# Recognition of a MarR-Family Regulator by a Three-Helix Minibinder

The surface covered by this binder is a largely nonpolar groove on a MarR family winged helix-turn-helix transcriptional regulator from Raoultibacter. One wall holds the target's Leu117, Val120, Met121, Ala124, Phe127 and Phe128, and the floor holds Ile11, Thr15, Leu19, Ala28, Tyr31 and Leu32. Met1, Met5, Cys8 and Leu9 lie toward one end. Charge is present too, notably at Arg29, Arg54 and Arg114. MarR-family proteins are bacterial regulators that typically bind DNA as dimers.

The structures and the binding outcomes in this study were all computed, not measured. The binder is a 79-residue minibinder. Its helix 1 faced the Leu117–Phe128 wall, its helix 2 filled the groove, and its helix 3 met the target near Met5 and Leu9. Each variant below is compared with the template, meaning the best design so far.

Target sequence: MHEAMKACLDIKKETDTLLRSEYGQLTARQYLILAAISEHGESASLTEVARDNRLSTQAARTFVNRLEERGYLTVVGSQTGDKRKIVIRLTEAGEGIVSACPESHLDIDHKLVREQLNAVMANADRFFEAWACSSR

Starting binder sequence, the first template: SLEEKIEKLEKELEEVFAELEKLKEISEKGDGISPQEFLSQLVKLSLDFIEKAAEFIKAVFEKNGEDSEELKKFLKELQ

Here is the predicted structure of the unmutated complex.
């Protein structure tokens, strides 16, 4: 089990390092929340953000509030009818994180992302191998 | 039961690995995926693997009746 834990931690460390170095010092969860909002176009509801990320509405609101404080999104008022519904929009800074890369960065991003994928798969293999050895 | 949970999580981890293989195949097909979509899918799968692996490890320690500082340290480092 020790080697399985190491493999899991290495996946996390490499993913966080990639996002920290290339994408605004974000955690993986923060990045995915911004990406999910972007996929809805101009805005998303809090319920949609929570569902897309398999979070409770309360947990999603906490992440959204922190990202708003950092300037990556804004929380807009309730929809007509049920005024308790929350609508969320990315700011220009938030859109810059998830939708735009410099042209030279785009070329490197494909190679960089492929290298990261290979590292993740290698560490997943380490995880499975460690389990196979311990279950014998 | 814990055994059923462990087996289910193991199968789910294998499914995440299969999705990583599919993503790799897509990325090798020229303009099959944009860099932004490639990164988004990779981060999603990586986080899913990490979370399921953590639940799997917790379940194995629980099944074995192990109270481990190593497990506590591991879970703290994942946060």
């Amino acid at each position: 089990m020790h080697e399985a834990m190491k493999a899991c931690l290495d996946i996390k460390k490499e993913t966080d390092t990639l996002l920290r170095s290339e994408y605004g010092q974000l955690t993986a969860r923060q990045y995915l929340i911004l990406a999910a909002i972007s996929e809805h176009g101009e805005s998303a509801s809090l319920t949609e953000v929570a569902r897309d990320n398999r979070l409770s509405t309360q947990a999603a609101r906490t992440f959204v509030n922190r990202l708003e404080e950092r300037g990556y999104l804004t929380v807009v008022g309730s929809q007509t009818g049920d005024k308790r519904k929350i609508v969320i929009r990315l700011t220009e800074a938030g859109e810059g994180i998830v939708s735009a890369c410099p042209e030279s960065h785009l070329d490197i991003d494909h190679k960089l992302v492929r290298e990261q994928l290979n590292a993740v798969m290698a560490n997943a293999d380490r995880f499975f191998e460690a389990w196979a050895c311990s279950s014998r | 039961s814990l055994e059923e949970k462990i087996e289910k999580l193991e199968k789910e981890l294998e499914e995440v690995f299969a999705e990583l293989e599919k993503l790799k195949e897509i990325s090798e097909k020229g303009d099959g995926i944009s860099p932004q979509e490639f990164l988004s899918q990779l981060v999603k799968l990586s986080l899913d693997f990490i979370e399921k692996a953590a639940e799997f490890i917790k379940a194995v320690f629980e099944k074995n009746g192990e109270d481990s500082e190593e497990l506590k340290k591991f879970l703290k480092e994942l946060q």

## 1. Glu21Gln/Phe49Met/Ile50Leu

This variant changed one residue on helix 1 and two on helix 2. In the template, Glu21 lay against the target's Met121, Phe49 sat among Ile11, Ala124, Phe127 and Phe128, and Ile50 touched Cys8, Ile11 and Lys12.

The variant ranked worse, and the template was kept. Gln21 and Leu50 reproduced the old contacts, but Met49 kept only Ala124 and Phe128. Losing an aromatic ring beside two target phenylalanines may have contributed, though the three substitutions were not separated.

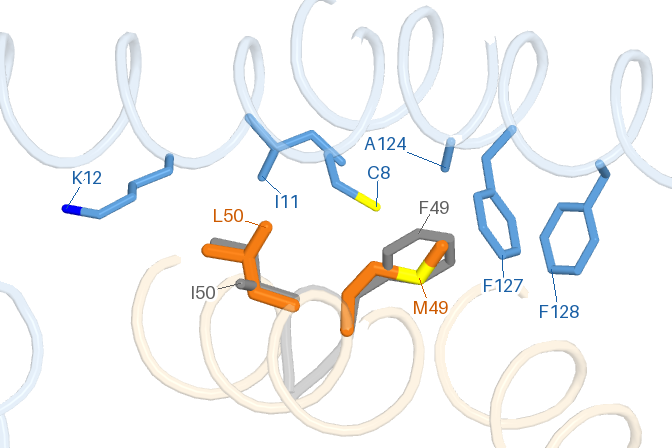
Phe49Met and Ile50Leu near the target's Cys8, Ile11, Lys12, Ala124, Phe127 and Phe128, with old side chains gray, new ones orange and target residues blue. Here and below, any dashes link polar atoms that lie close in one sampled model; the text counts only contacts that most of the models share.

## 2. Phe38Leu/Leu42Phe/Phe56Leu

Three helix 2 positions changed here. Phe38 had contacted the target's His110, Val113, Arg114 and Leu117; Leu42 had met Gln116 and Leu117; Phe56 had covered Phe127 and Trp131.

The calculation put this variant about level with the template, which stayed in place. Leu38 gave up Arg114 and Leu117, while Phe42 added Thr15, Val113 and Val120. Leu56 held both of its partners. Bulk lost at 38 was perhaps repaid by bulk gained at 42.

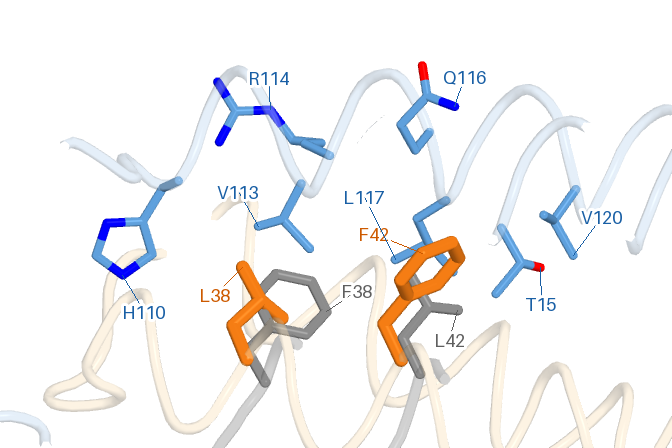
Phe38Leu and Leu42Phe beside the target's Thr15, His110, Val113, Arg114, Gln116, Leu117 and Val120.

## 3. Ile50Trp

A single substitution returned to position 50, at the middle of helix 2, where Ile50 touched the target's Cys8, Ile11 and Lys12.

This variant ranked better and became the new template. Trp50 kept Ile11 and Lys12 and extended to Thr15 and Ala28. It let go of Cys8, which Ala53 now reached instead, and Leu47 gained Ala28. The larger nonpolar surface of tryptophan is a plausible source of the predicted gain.

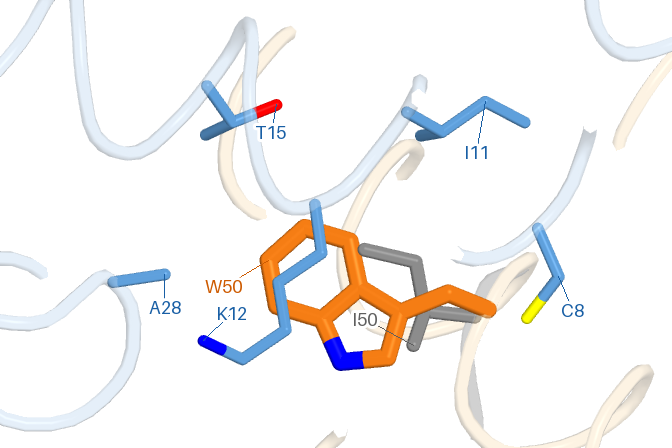
Ile50Trp with the target's Cys8, Ile11, Lys12, Thr15 and Ala28.

## 4. Val43Thr/Ser46Ala/Glu51Asp

Val43 was deeply engaged, touching the target's Thr15, Leu19, Ala28, Tyr31 and Leu32. Ser46 had only marginal contact with Ile11, Thr15 and Val120, and Glu51 formed a salt bridge with Arg29. All three lie on helix 2.

The variant was disfavored by the calculation, so the template did not change. Thr43 retained only Leu19 and Leu32. Ala46 settled against Val120, and Asp51 preserved the salt bridge. Placing a polar hydroxyl in a mostly nonpolar pocket may have hurt, although the joint test cannot prove it.

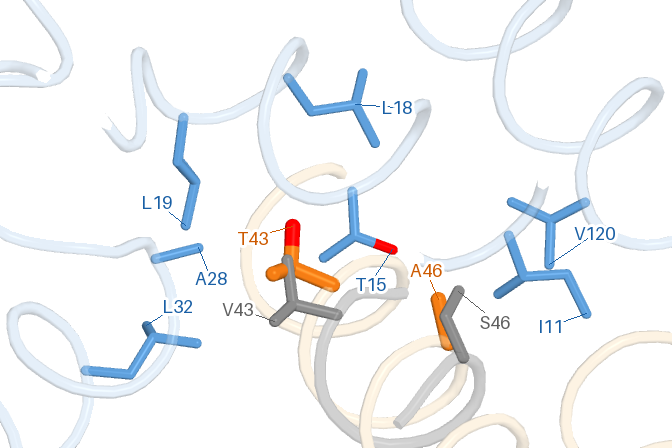
Val43Thr and Ser46Ala around the target's Ile11, Thr15, Leu18, Leu19, Ala28, Leu32 and Val120.

## 5. Glu14Lys/Lys24Gly/Glu28Tyr

These substitutions fell along helix 1. Glu14 rested on the target's Phe128. Lys24 lay over Leu117 and Met121 and hydrogen-bonded to Asn118. Glu28 had no lasting contact.

The result was essentially a tie, and the template was retained. Lys14 still met Phe128. Gly24 lost the side-chain contacts, but its backbone formed a hydrogen bond to Arg114, and Tyr28 reached His110. These new contacts may have offset the loss of the lysine side chain.

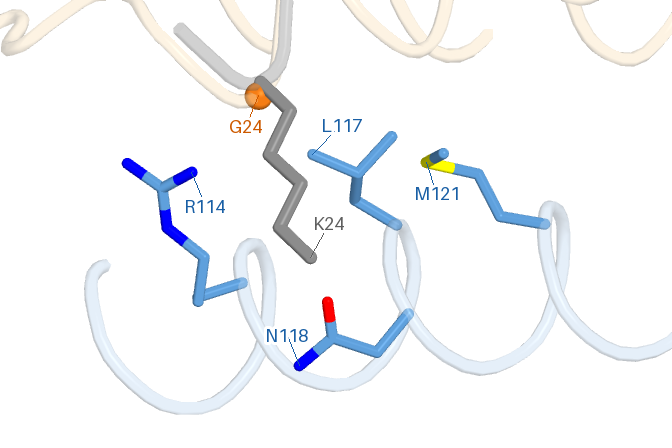
Lys24Gly near the target's Arg114, Leu117, Asn118 and Met121.

## 6. Glu14Lys

Here the helix 1 substitution at position 14 was tested alone. Glu14's one contact was with the target's Phe128.

No meaningful difference from the template was predicted, and the template carried on. Lys14 touched Phe128 just as glutamate had, while Phe38 lost its contact with His110. With a nonpolar partner, the sign of the charge at position 14 probably matters little.

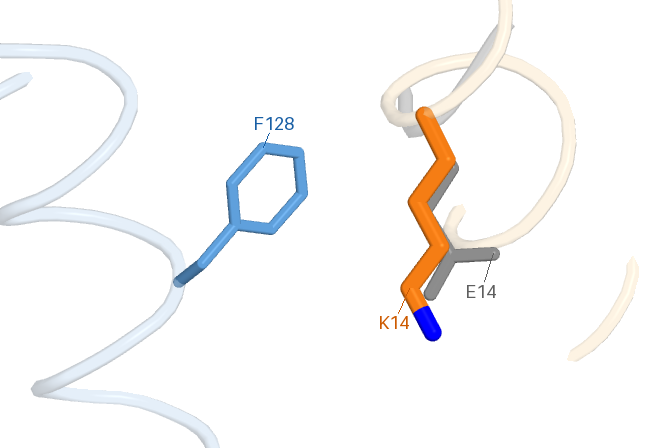
Glu14Lys facing the target's Phe128.

## 7. Phe56Leu

This variant isolated a substitution seen earlier in combination. Phe56, on helix 2, lay against the target's Phe127 and Trp131.

It ranked about the same as the template, which remained unchanged. Leu56 kept both aromatic partners, and nearby Leu42 exchanged Val113 for Val120. A smaller nonpolar side chain seems to suffice here.

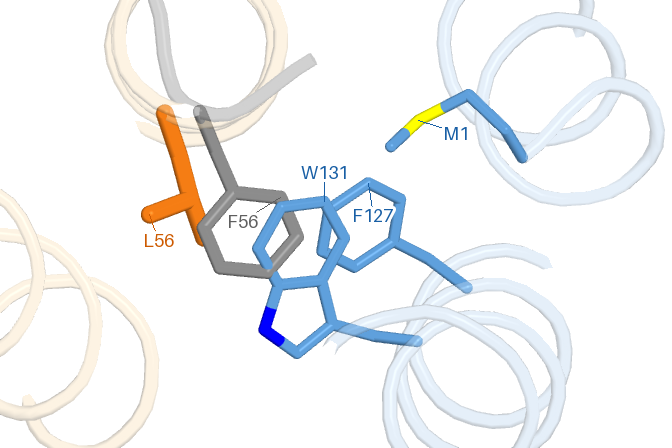
Phe56Leu with the target's Met1, Phe127 and Trp131.

## 8. Val60Tyr

Val60 sits toward the end of helix 2, where it contacted the target's Trp131. The substitution replaced it with a much larger aromatic residue.

The calculation saw no clear change, and the template stood. Tyr60 held Trp131 and added Met1. The contacts alone do not explain why this extra reach brought no predicted benefit.

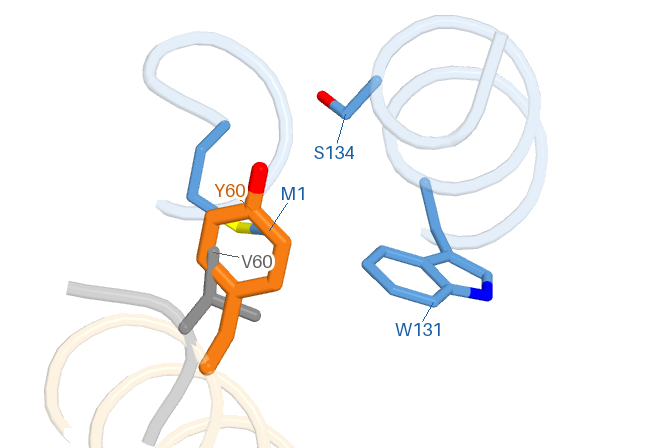
Val60Tyr beside the target's Met1, Trp131 and Ser134.

## 9. Lys44Arg/Leu47Tyr/Ala53Leu

Three helix 2 residues were enlarged. Lys44 touched the target's Leu32; Leu47 touched Ala28, Arg29 and Leu32; Ala53 touched Cys8 and Phe127.

This variant was expected to be a weaker binder, and the template was kept. The substituted residues lost nothing themselves: Arg44 kept Leu32, Tyr47 added a hydrogen bond to Arg29, and Leu53 added Ala7. Their neighbors did lose ground, with Phe49 leaving Phe127 and Trp50 leaving Thr15 and Ala28. Crowding by the added bulk is one possible reason.

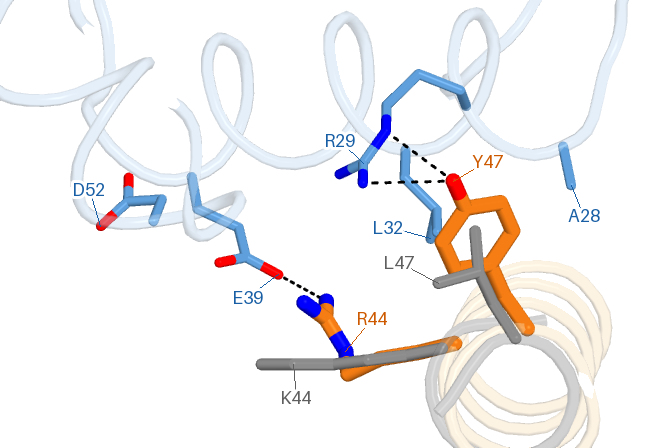
Lys44Arg and Leu47Tyr near the target's Ala28, Arg29, Leu32, Glu39 and Asp52.

## 10. Phe38Leu/Leu45Ala/Gln79Asn

Phe38 again spanned the target's His110, Val113, Arg114 and Leu117. Leu45, also on helix 2, had no steady contact, and Gln79, at the chain's end, only grazed Lys12.

The variant finished level with the template, which was not replaced. Leu38 kept Val113 alone, and Asn79 no longer held Lys12. The hydrogen bond from Lys24 to Asn118 also disappeared, while Leu23 gained Leu117 and Pro35 gained Asp109. Those gains may have balanced the losses.

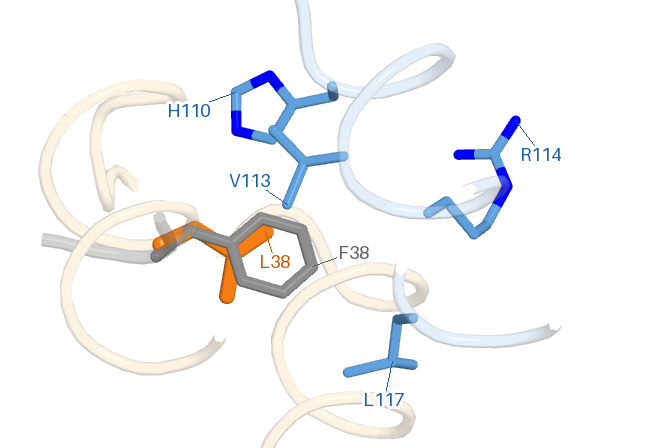
Phe38Leu with the target's His110, Val113, Arg114 and Leu117.

## 11. Leu39Met/Ala53Thr/Phe74Met

Leu39, on helix 2, touched the target's Tyr23, Tyr31 and Val113, and Ala53 met Cys8 and Phe127. On helix 3, Phe74 covered Met5, Cys8 and Leu9.

The calculation strongly disfavored this variant, and the template was left as it was. Met39 exchanged Tyr31 for Leu18. Thr53 kept its partners. Met74 lost Cys8 but picked up His2 and Lys6. Replacing the aromatic ring at 74 may have mattered, yet the contacts do not account for so large a drop.

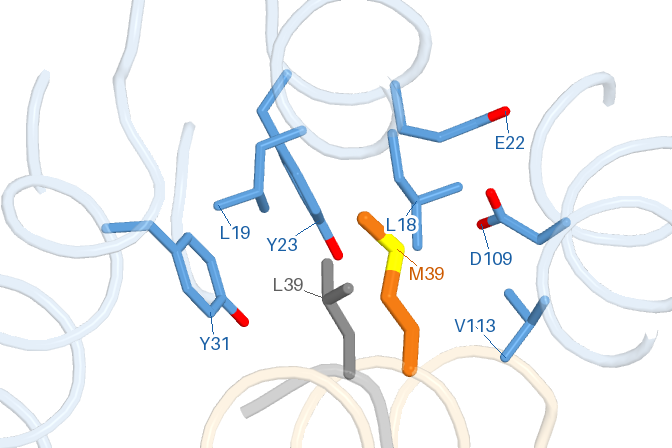
Leu39Met among the target's Leu18, Leu19, Glu22, Tyr23, Tyr31, Asp109 and Val113.

## 12. Ser40Tyr/Phe56Leu/Leu78Ala

Ser40, on helix 2, had only faint contact with the target's Tyr31, Leu32 and Ala35. Phe56 lay on Phe127 and Trp131, and Leu78, on helix 3, touched Cys8, Leu9 and Lys12.

The variant ranked better and became the new template. Tyr40 made firm contact with Leu32 and Ala35, Leu56 kept its two partners, and Ala78 was left with marginal contact to Leu9 and Lys12. Since Phe56Leu alone had been neutral, the larger surface of Tyr40 may have helped, but no variant isolated it.

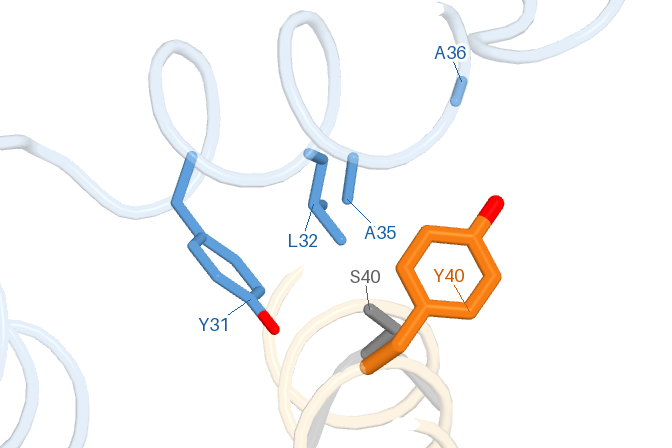
Ser40Tyr near the target's Tyr31, Leu32, Ala35 and Ala36.

## 13. Leu23Tyr/Phe61Leu/Glu77Trp

One residue changed on each helix. Leu23 had slight contact with the target's Leu117, Phe61 lay against Met1 and Met5, and Glu77 touched Leu9.

The outcome was a worse rank, so the template was retained. Tyr23 did no more than leucine had, Leu61 lost Met5, and Trp77 added His2. Farther away, Trp50 lost Ile11, Thr15 and Ala28. That weakening in the central groove may outweigh the gain at His2, though its cause is unresolved.

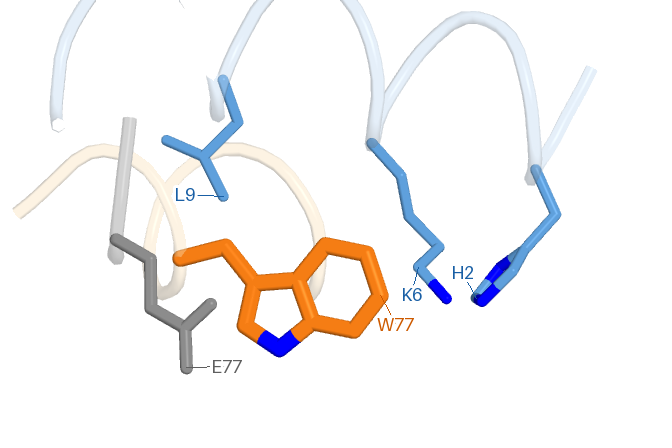
Glu77Trp with the target's His2, Lys6 and Leu9.

## 14. Leu20Ile/Leu47Asp/Ile57Leu

On helix 1, Leu20 contacted the target's Leu117, Val120 and Met121. On helix 2, Leu47 touched Ala28, Arg29 and Leu32, and Ile57 touched Met1, Ala4, Met5 and Phe127.

This variant ranked far worse, and the template held. Ile20 kept only Met121, Asp47 had no steady contact left, and Leu57 lost Met1. A charged aspartate suits the nonpolar neighbors Ala28 and Leu32 poorly, which may explain part of the large predicted loss.

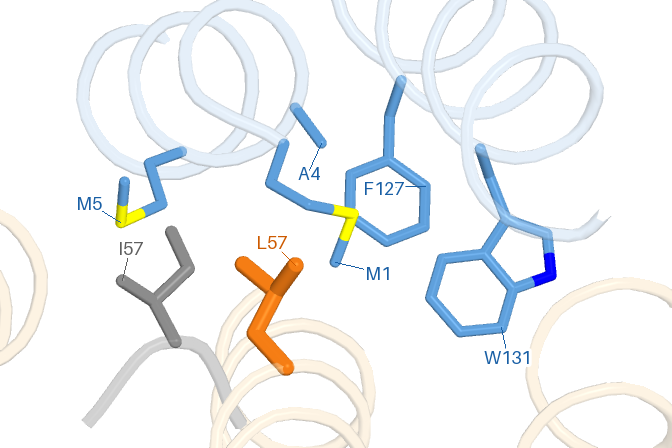
Ile57Leu around the target's Met1, Ala4, Met5, Phe127 and Trp131.

## 15. Val60Ser

Position 60 was revisited with a small polar residue. Val60's contact in the template was the target's Trp131.

The prediction was again flat, and the template was kept. Ser60 still touched Trp131, while Pro35 and Gln36 picked up contacts with Ile108 and, for Gln36, Ala100. Valine, tyrosine and serine all ranked about alike, so this position probably asks little of its side chain.

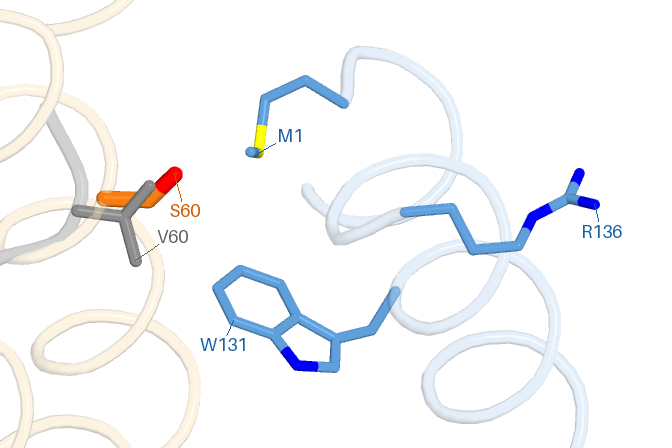
Val60Ser beside the target's Met1, Trp131 and Arg136.

## 16. Tyr40Val/Asp48Gln/Trp50Glu

All three residues lie on helix 2. Tyr40 covered the target's Leu32 and Ala35, Asp48 formed a salt bridge with Arg54, and Trp50 touched Ile11, Lys12, Thr15 and Ala28.

The variant was expected to be a weaker binder and did not displace the template. Val40 exchanged Leu32 for Tyr31, Gln48 had only slight contact with Arg54, and Glu50 lost Thr15 and Ala28. The broken charge pair and the new charge in a nonpolar groove are both plausible contributors, but they were not tested apart.

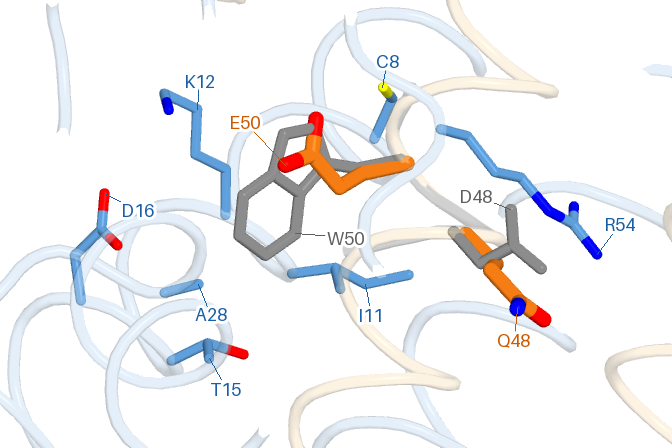
Asp48Gln and Trp50Glu near the target's Cys8, Ile11, Lys12, Thr15, Asp16, Ala28 and Arg54.

## 17. Glu51Asn

This single substitution addressed Glu51 on helix 2, which formed a salt bridge with the target's Arg29.

It ranked worse, leaving the template in place. Asn51 had only weak contact with Arg29, and Ser46 lost Val120. Asparagine carries no charge to pair with arginine, the likeliest reason for the predicted loss.

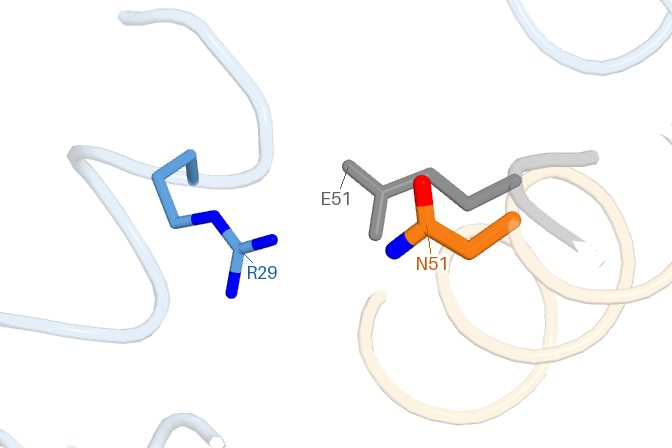
Glu51Asn facing the target's Arg29.

## 18. Trp50Val

Trp50 was replaced alone by a much smaller nonpolar residue. It had contacted the target's Ile11, Lys12, Thr15 and Ala28.

The variant came out about even, and the template was retained. Val50 lost Thr15 and Ala28 but regained Cys8. Elsewhere, Glu51 formed a salt bridge with Arg54 and Val60 reached Met1, which may have compensated. Tryptophan's earlier advantage over isoleucine therefore did not translate into a clear advantage over valine in this later template.

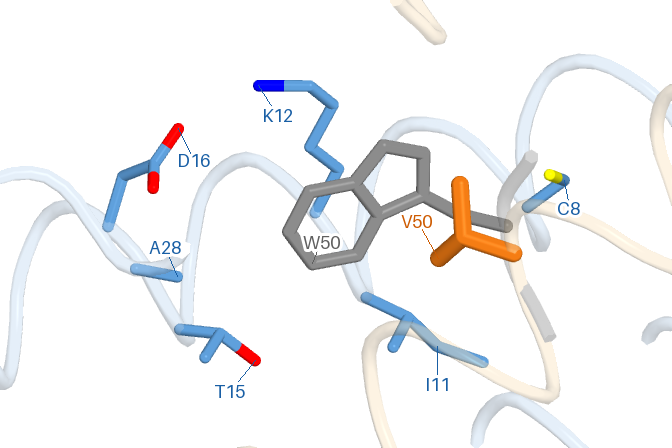
Trp50Val with the target's Cys8, Ile11, Lys12, Thr15, Asp16 and Ala28.

## 19. Phe17Trp/Leu20Ile/Ala78Trp

On helix 1, Phe17 met the target's Met121, Ala124, Asp125 and Phe128, and Leu20 met Leu117, Val120 and Met121. Ala78, on helix 3, had marginal contact with Leu9 and Lys12.

The calculation placed this variant far below the template, which was kept. Trp17 preserved every contact of phenylalanine, and Trp78 gained nothing firm despite its size. Ile20 again kept only Met121. The change of side-chain shape at 20 may have contributed, but the contacts do not fully explain the size of the loss.

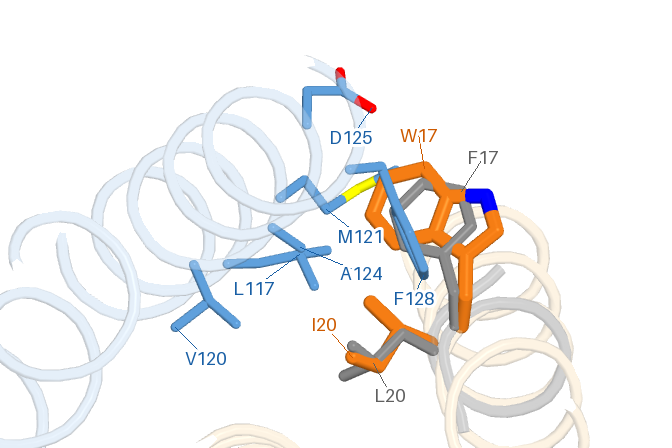
Phe17Trp and Leu20Ile near the target's Leu117, Val120, Met121, Ala124, Asp125 and Phe128.

## The design at the end

The best design was the template established by Ser40Tyr/Phe56Leu/Leu78Ala, which also carried Ile50Trp. It ranked far better than the starting design, and its modelled interface was confident. Whether it binds in reality is unknown.

Final binder sequence: SLEEKIEKLEKELEEVFAELEKLKEISEKGDGISPQEFLYQLVKLSLDFWEKAAELIKAVFEKNGEDSEELKKFLKEAQ

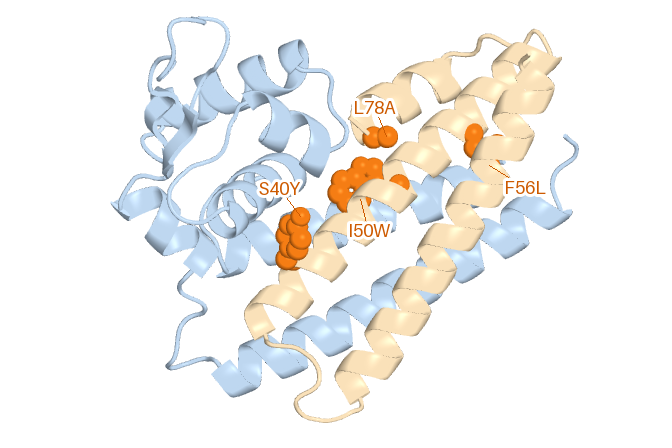
The whole final complex, with the target pale blue, the binder pale orange and the side chains that differ from the start shown as orange spheres.

## What this target wants from a binder

The predictions favor a nonpolar helix 2 set into the groove, with a few acidic residues placed to meet arginines. Glu51 is the clearest charged position: losing its charge alone ranked worse, and its partner is the target's Arg29. Asp48 probably plays a similar role with Arg54, but was tested only in company.

At position 50, a nonpolar side chain is favored. Tryptophan outranked isoleucine, yet valine later matched tryptophan, so size is not a firm rule; glutamate appeared only in a worse combination. Val43 and Leu47 suit the nonpolar pocket around Ala28 and Leu32, where threonine and aspartate each featured in losing variants. Tyr40 is a promising cover for Leu32 and Ala35, though its benefit was never isolated.

Along the Leu117–Phe128 wall, Phe17, Leu20 and Phe49 carry much of the contact. Keeping Leu20 is prudent, since isoleucine narrowed its contacts in two variants that ranked far worse. Aromatic residues at 49 and 74 also look worth keeping, with the same caution about combined tests.

Other positions are forgiving. Leucine served as well as phenylalanine at 56, position 14 accepted either charge, and position 60 tolerated valine, tyrosine or serine. Phe38Leu appeared only in combinations that ranked about even. What the predictions advise against is placing polar or charged groups in the nonpolar groove, giving up the charge that meets Arg29, and assuming that added bulk or added contacts will by themselves improve predicted binding.